Nanobody substitutions against an archaeal DUF4234 domain-containing protein

The target is a DUF4234 domain-containing protein from Archaea, with the sequence: MKQTLLEIEQNIESRKETDRIMWFSMWAILSVASFGIAWFPMIYYMIKRRNAHFSRQEKLETLILSKLRKTRSPEKSVPNSSKTKNQGSSRNAKAWTLSTLLIIPAFYVFYFLKSDLQKHEEHEHDFLDEIIALAKDSGIPLNIQSYATTPSFPLDKYLVLSVVTFGLAAAYWLYRIFNDYNNHFKMQWIIEDELLNFLKSIDKESS

The starting binder is a nanobody (VHH), numbered sequentially along its chain: QVQLVESGGGLVQPGRSLRLSCAASGYDFERYSMAWYRQAPGKQRELVASIYSSGSTYYADSVKGRFTISRDNGKNTVYLQMNSLKPEDTAVYYCNVLRYDYWGQGTQVTVSS

Predicted complex (target, then binder):
């Protein structure tokens, strides 16, 4: 109904607060200029933006499915959404940031930031295909642009290379994490706008 | 040009099985999710099963446990294995490319005693 659509709009508008674009070059300069102190707020905000974006997306998907169920005939079943994969709950940003004083936990933070994004994108791909299948079942047109997944690279090789190169490969690994999240947010913003327009067109036809 | 050709339909007795095939051409088959829809006379087309490019599958409640969707990327073909067929499964079955509005011509399945 209209209340659910307003909640969806409010969720999408809050992406300005959750989907923080972070530039690697600026944080690298700040880390050097601060003698390494800026490393900690850098890692902290990287984890915080992961947590905030994933939480907002989970709520958005719930709202969209609720909206679609309310507009469908009671006689038609709704295909099950992708079951929530265990992508990890919210990660403790303070604790993991402090853990980066140790080398092994620092590499694990890089690993989980990359891995969590890949799992999140796989879930979203299935979710969007489910929404498209539902739209075709209902006869209402939905036009979503193609979406791209984060490019994969061999994480095991980068771990080994980071040790061999005394951290130079780890700097590239971190650079990729910055850009992978930035690119994901930008693509997601386009998709969210398209979904909102679709949901608005459903309400016009229902009125 | 995208072409989808359904086959494998026919007349069967209740409780029997059929396997539908959808041969696809003219696009990069592996990259796109596929679905089977059906349309009974006088009714709207409805989703039966879908298989996503990730390999995940989803089924309508009316067919869950009886039908199985699968794909063979080497043959560019999507299959729908229909077991324990019921008279209410009688319909024209269509395959579809989910990201695009490409539909096959359909294959008739009739379940009658």
């Amino acid at each position: 109904m209209k209340q659910t659509l307003l909640e969806i709009e409010q969720n999408i508008e809050s992406r300005k607060e959750t989907d923080r674009i972070m530039w690697f070059s600026m944080w690298a300069i700040l880390s050097v200029a601060s003698f390494g102190i800026a490393w900690f707020p850098m890692i902290y905000y990287m984890i915080k933006r992961r947590n905030a974006h994933f939480s907002r997306q989970e709520k958005l998907e719930t709202l969209i499915l609720s909206k679609l169920r309310k507009t469908r005939s009671p006689e038609k079943s709704v295909p099950n959404s992708s079951k929530t994969k265990n992508q990890g709950s919210s990660r403790n940003a303070k604790a993991w940031t402090l853990s980066t004083l140790l080398i092994i936990p620092a590499f694990y933070v890089f690993y989980f930031l990359k891995s969590d994004l890949q799992k999140h994108e796989e879930h979203e791909h299935d979710f969007l295909d489910e929404i498209i299948a539902l739209a075709k079942d209902s006869g209402i047109p939905l036009n979503i642009q193609s979406y791209a997944t984060t490019p994969s690279f061999p994480l095991d090789k980068y771990l080994v290379l980071s040790v061999v190169t005394f951290g130079l490969a780890a700097a590239y690994w971190l650079y990729r994490i910055f850009n992978d999240y930035n690119n994901h947010f930008k693509m997601q913003w386009i998709i969210e706008d398209e979904l909102l327009n679709f949901l608005k067109s459903i309400d016009k036809e229902s009125s | 040009q995208v072409q989808l050709v359904e086959s494998g339909g026919g007349l069967v007795q209740p409780g029997r099985s059929l396997r539908l095939s959808c041969a696809a051409s003219g696009y990069d088959f592996e990259r796109y999710s596929m679905a089977w829809y059906r349309q009974a006379p006088g009714k709207q087309r409805e989703l039966v099963a879908s298989i996503y490019s990730s390999g995940s599958t989803y089924y309508a409640d009316s067919v869950k446990g009886r039908f199985t969707i699968s794909r063979d990327n080497g043959k560019n073909t999507v299959y729908l294995q229909m077991n324990s067929l019921k008279p209410e499964d009688t319909a024209v079955y269509y395959c579809n490319v989910l990201r695009y509005d490409y539909w096959g011509q359909g294959t008739q399945v009739t379940v009658s005693s």

All structures and binding effects described here are predicted by computation, and none has been measured.

The first design combines Y52F, S53D and Y58W in CDR2 with L98M in CDR3. Judged against the starting baseline, its predicted hold on the target is far looser. In the baseline, Y52 lies against target D129 and E130, and L98 rests on target A133. The variant cannot be placed reliably, so its contacts are unknown. D53 may bring an unwelcome negative charge to an acidic helix, but no substitution can be singled out.

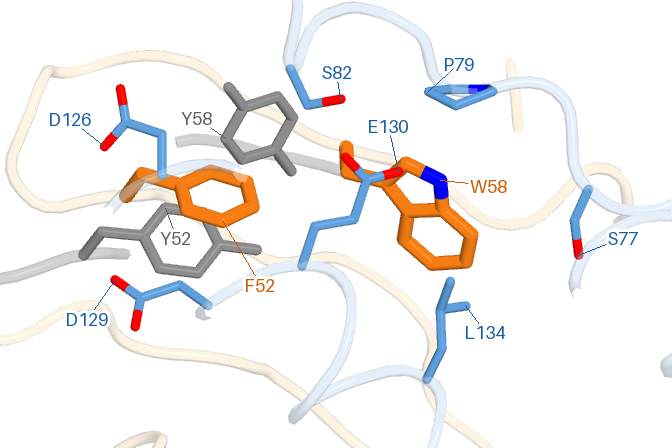
Y58W and Y52F near target D126, D129, E130 and L134, with old side chains in gray, new ones in orange and target residues in blue. In every panel, a dashed line is a polar contact in that particular model; only those that persist from model to model count as bonds in the text.

With S33V in CDR1 and L98N, Y100N and D101R in CDR3, the binder is predicted to grip the target much worse. V33 lacks the hydroxyl that S33 offers to target D129, and N98 puts a polar amide where leucine covers target A133. Either could be costly, though no dependable model of the complex emerges to show it.

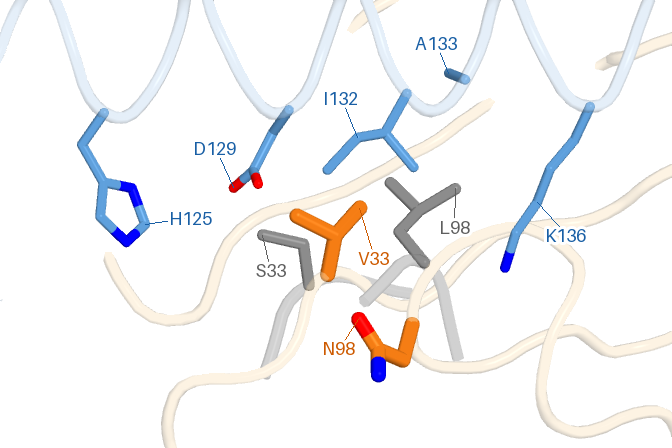
L98N and S33V, overlaid on the baseline pose, near target D129, I132, A133 and K136.

The S53R variant, changed in CDR2 alone, gains predicted affinity and becomes the baseline. Serine only grazes target H125, whereas the longer arginine lies against it. Its positive charge may also suit nearby target D126 and D129, although the model shows no salt bridge from it.

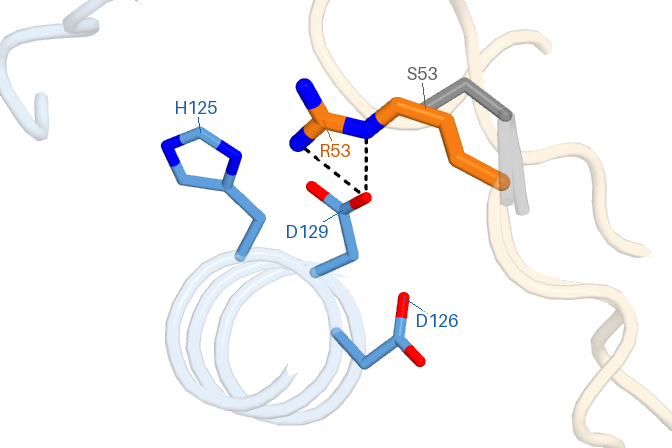
S53R beside target H125, D126 and D129.

In silico, Y52V, Y58F, V97I and L98R together should sharply lower affinity. Valine is too short to replace the Y52 ring across target D126, D129 and E130. Arginine at 98 brings a positive charge close to target K136, which that position's backbone hydrogen-bonds in the baseline. These are possible causes only, as the variant's position on the target is uncertain.

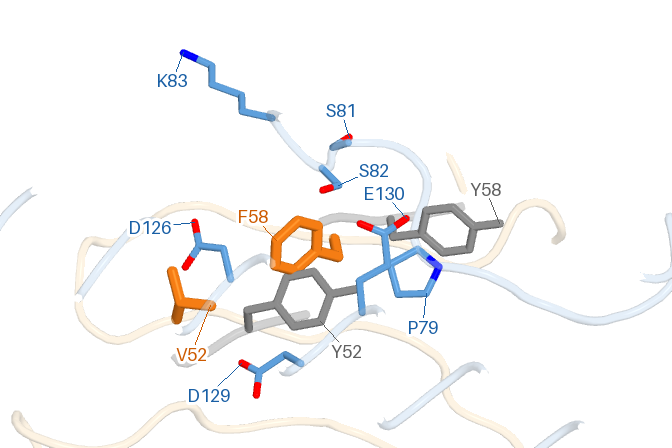
Y58F and Y52V near target P79, D126, D129 and E130.

Relative to the baseline, the combination of R53L, Y58Q, N96W and L98W greatly weakens the modelled association. It removes the arginine beside target H125 and the asparagine that hydrogen-bonds target K136. The bulky tryptophans in CDR3 might also crowd the helix, but there is no trustworthy pose to check this against.

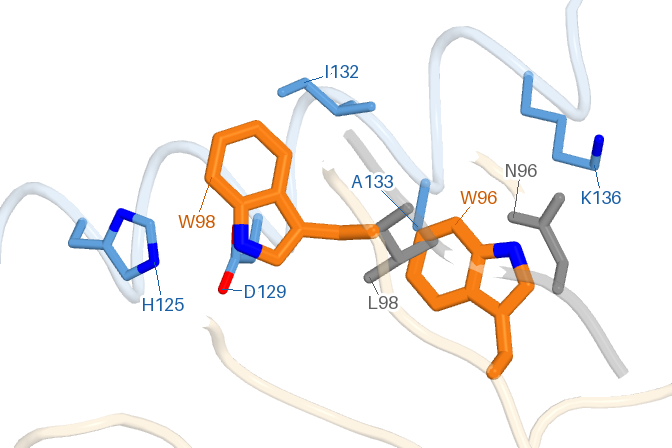
L98W and N96W near target D129, I132, A133 and K136.

With Y52K, R53Q, V97Y and Y100D present, the binder's hold is expected to loosen greatly, and no clear binding mode is found. In the baseline, V97 and Y100 reach target K136 through their backbones, so new side chains could disturb those bonds by reshaping the loop. Lysine at 52 complements the target's acidic residues in charge but lacks tyrosine's flat face. The individual effects cannot be separated.

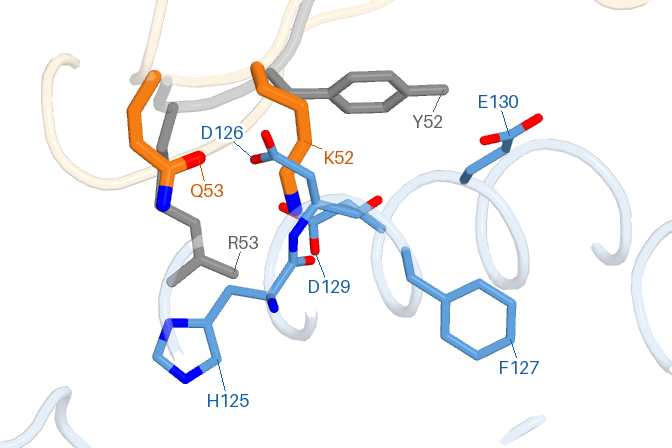
Y52K and R53Q, overlaid on the baseline pose, near target H125, D126, D129 and E130.

The next design carries S50V, Y52K, R53F and S54P, all in CDR2, and its predicted hold is far looser than the baseline's. S50 has no consistent target contact to lose, but Y52 and R53 both lie on the helix, and S54 hydrogen-bonds target D126. Proline has neither a hydroxyl nor a backbone NH to donate such a bond. The modelled placement is too doubtful to say which change matters.

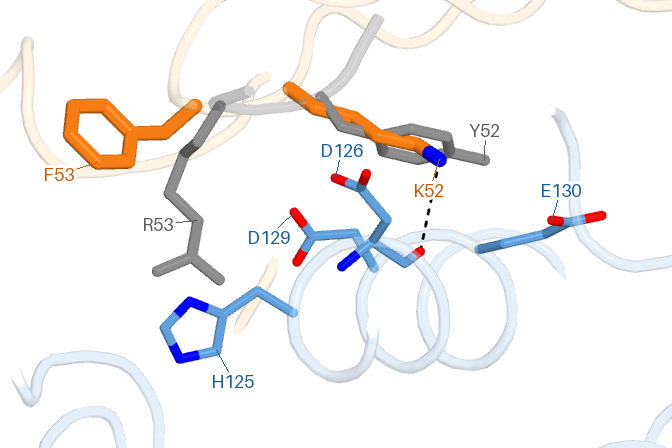
Y52K and R53F beside target H125, D126, D129 and E130.

With S54Y alone, the binder is predicted to grip the target better, and this design becomes the baseline. Serine offers just a hydrogen bond to target D126. Tyrosine spreads over target E122, H125, D126 and T149, hydrogen-bonding to T149 and, through its backbone, to D126. The backbones of binder R53 and S56 now bond to D126 too, as does the S56 side chain. The ring appears both to cover more of the helix and to seat the CDR2 turn around this aspartate.

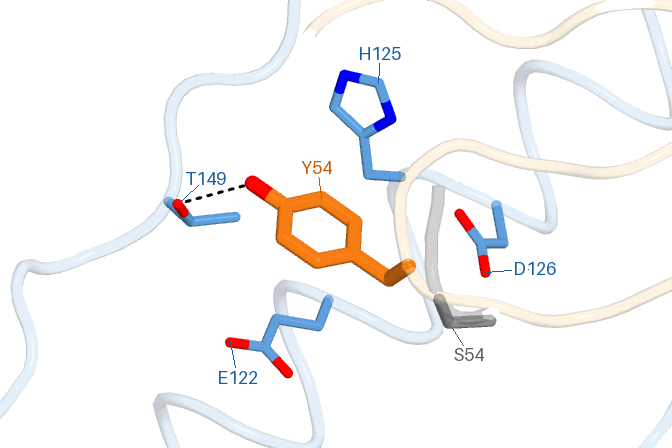
S54Y among target E122, H125, D126 and T149.

The variant with Y54L, S56R, N96G and Y100F loses much of its predicted affinity. It gives up the ring at 54, the S56 hydroxyl that bonds to target D126, and the N96 amide that bonds to target K136. Both CDR2 and CDR3 may be unsettled as a result, though the prediction yields no reliable contacts.

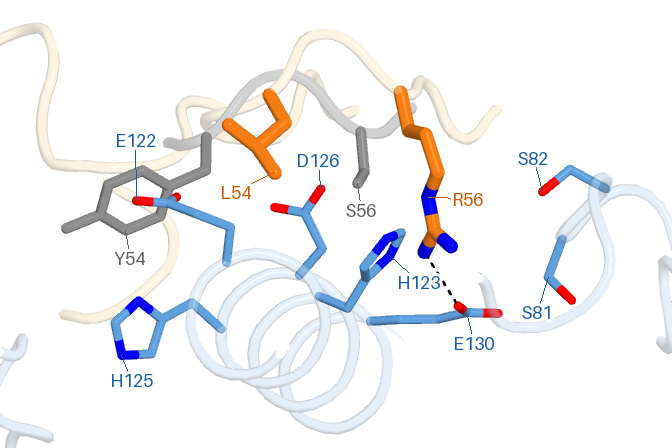
Y54L and S56R near target E122, H125, D126 and E130.

In silico, L98I should leave affinity about the same, so the baseline keeps leucine. Isoleucine preserves the contacts with target D129 and A133 and the backbone bond to target K136, and it also touches target I132. Elsewhere, binder Y54 loses its hydrogen bond to target T149. Either of these similarly sized hydrophobic side chains seems to fit.

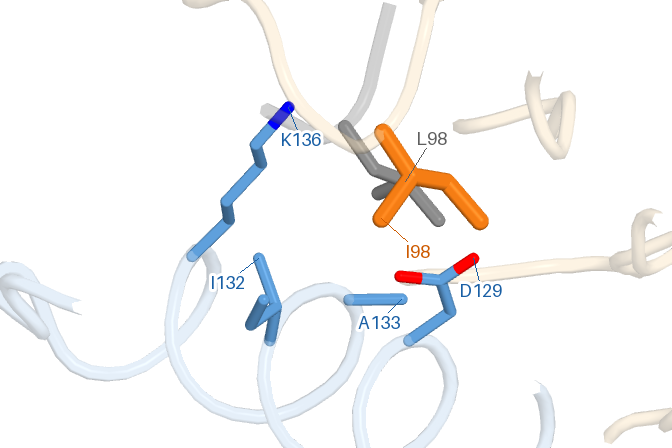
L98I against target D129, I132, A133 and K136.

Relative to the baseline, S56G does not appreciably alter the modelled association, and it is not carried forward. Glycine loses the side-chain hydrogen bond to target D126 but keeps the backbone one, while binder Y54 loses touch with target T149. This suggests that neither the S56 hydroxyl nor the T149 contact contributes much.

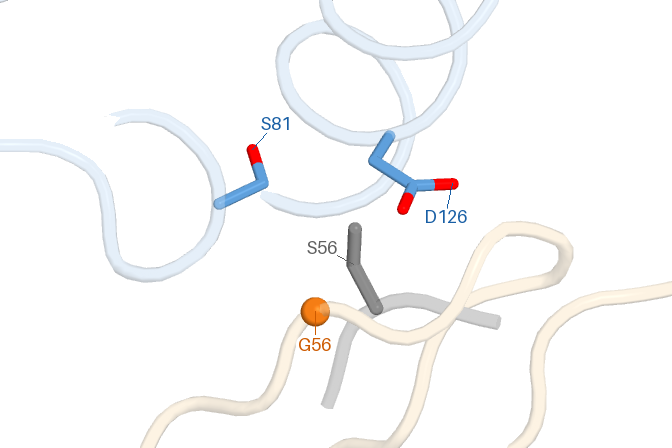
S56G near target S81 and D126.

With T57D, Y58F, L98I and R99K present, the binder's hold is expected to tighten, and all of them pass into the new baseline. T57 has no lasting target contact, whereas D57 bonds through its backbone to target K83. Y58 rests on target L134, and F58 extends that contact to target S77 and P79, a partly nonpolar site that may suit a ring without a hydroxyl. Binder D61 also gains a backbone bond to S77.

In CDR3, I98 again adds target I132. R99 has a salt bridge to target D129, touches I132 and bonds to the backbone of target I144. K99 trades these for a bond to the backbone of target Q145 and contact with target Y147. Binder Y54 again leaves T149. Since L98I alone is neutral, the gain probably involves the other substitutions, but none of them is isolated.

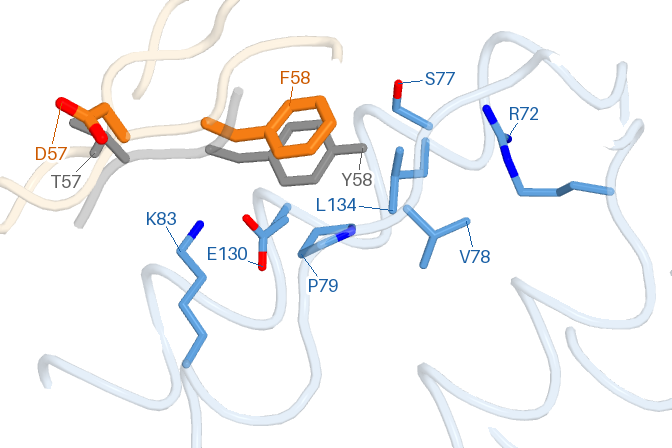
Y58F and T57D near target S77, P79, K83 and L134.

The design with S33G, Y54G, S56K and F58Y has a far looser predicted hold than the baseline. The glycines remove the S33 hydrogen bond to target D129 and the Y54 ring over target E122, H125 and D126, while Y58 returns a hydroxyl to the site near target P79. With no credible pose for the variant, the loss can only be assigned to the group.

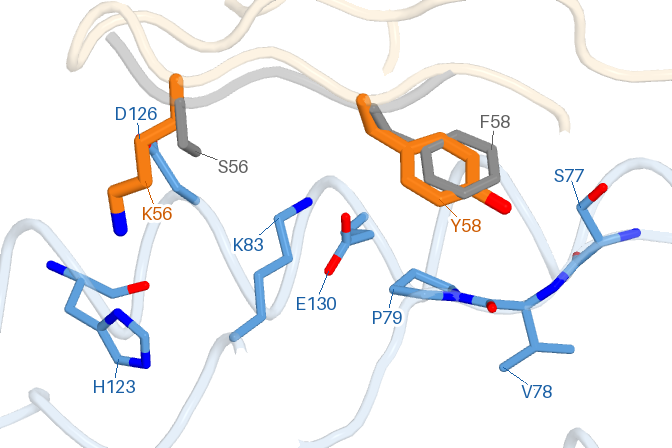
F58Y and S56K, overlaid on the baseline pose, near target S77, P79, D126 and E130.

With Y54K alone, the binder is predicted to grip the target much worse. Lysine forms a salt bridge with target E122, and binder R53 gains a hydrogen bond to target H125. However, position 54 no longer touches H125 or D126, and the backbones of binder residues 53 through 56 all lose their bonds to D126. An exposed charge pair is apparently a poor exchange for a ring that helps seat the whole turn.

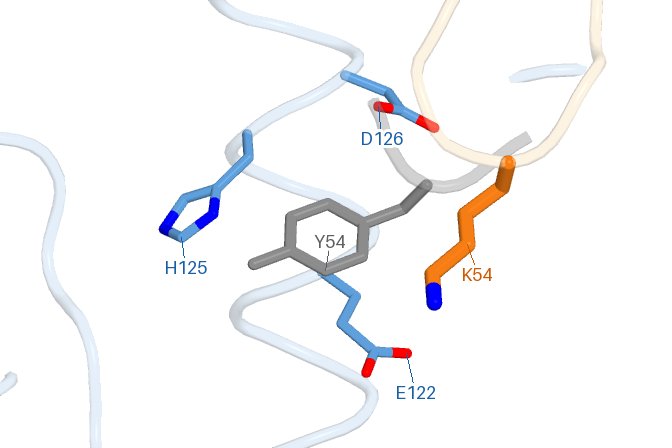
Y54K beside target E122, H125 and D126.

The Y52A variant loses much of its predicted affinity. Tyrosine spans target D126, D129 and E130, while alanine reaches only D126. The neighbors rearrange: binder R53 gains a salt bridge to D129 but loses its backbone bond to D126, S56 settles against D126, and F58 leaves target S77 and P79 for E130. The Y52 ring therefore seems to position the rest of CDR2 as well as covering the helix, and the new salt bridge does not compensate.

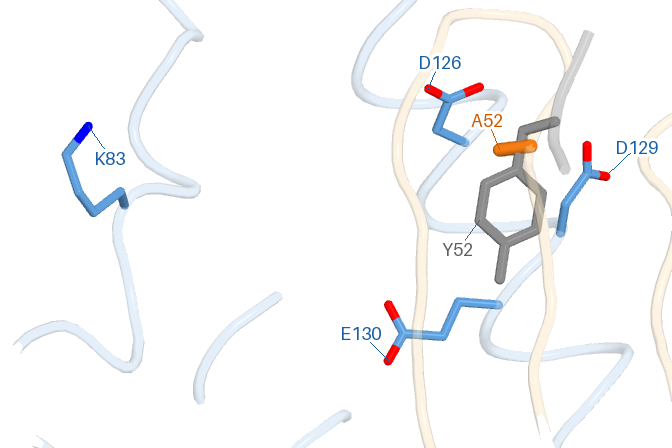
Y52A beside target D126, D129 and E130.

The best design overall carries S53R, S54Y, T57D, Y58F, L98I and R99K. It is predicted to bind far better than the starting nanobody, with a confidently modelled interface. Its sequence is: QVQLVESGGGLVQPGRSLRLSCAASGYDFERYSMAWYRQAPGKQRELVASIYRYGSDFYADSVKGRFTISRDNGKNTVYLQMNSLKPEDTAVYYCNVIKYDYWGQGTQVTVSS

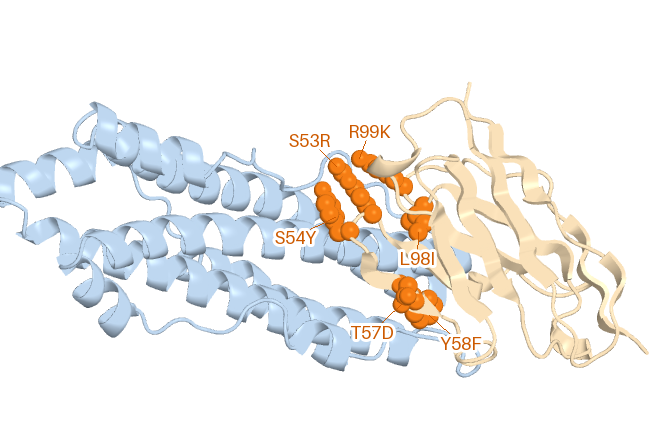
The whole final complex, with the target in pale blue, the binder in pale orange and the side chains that differ from the start as orange spheres.

The predictions favor a binder that covers the target's helical face from E122 to K136. Single substitutions give the clearest support to CDR2: tyrosines at 52 and 54, a long arginine at 53 against target H125, and a turn whose backbone bonds to target D126. Position 56 accepts serine or glycine, and 98 accepts leucine or isoleucine over target A133. D57, F58 and K99 are favored as a group, reaching the target around K83, P79 and Y147.

The best model also keeps binder S33 bonded to target D129, and holds target K136 with binder N96, the CDR3 backbone and framework Y37 and W103. These contacts are not tested individually, but every design that replaces S33 or N96 fares poorly. The predictions argue most directly against shrinking Y52 or swapping Y54 for lysine. Although this face of the target is acidic, they favor aromatic coverage and backbone hydrogen bonds over salt bridges gained at their expense.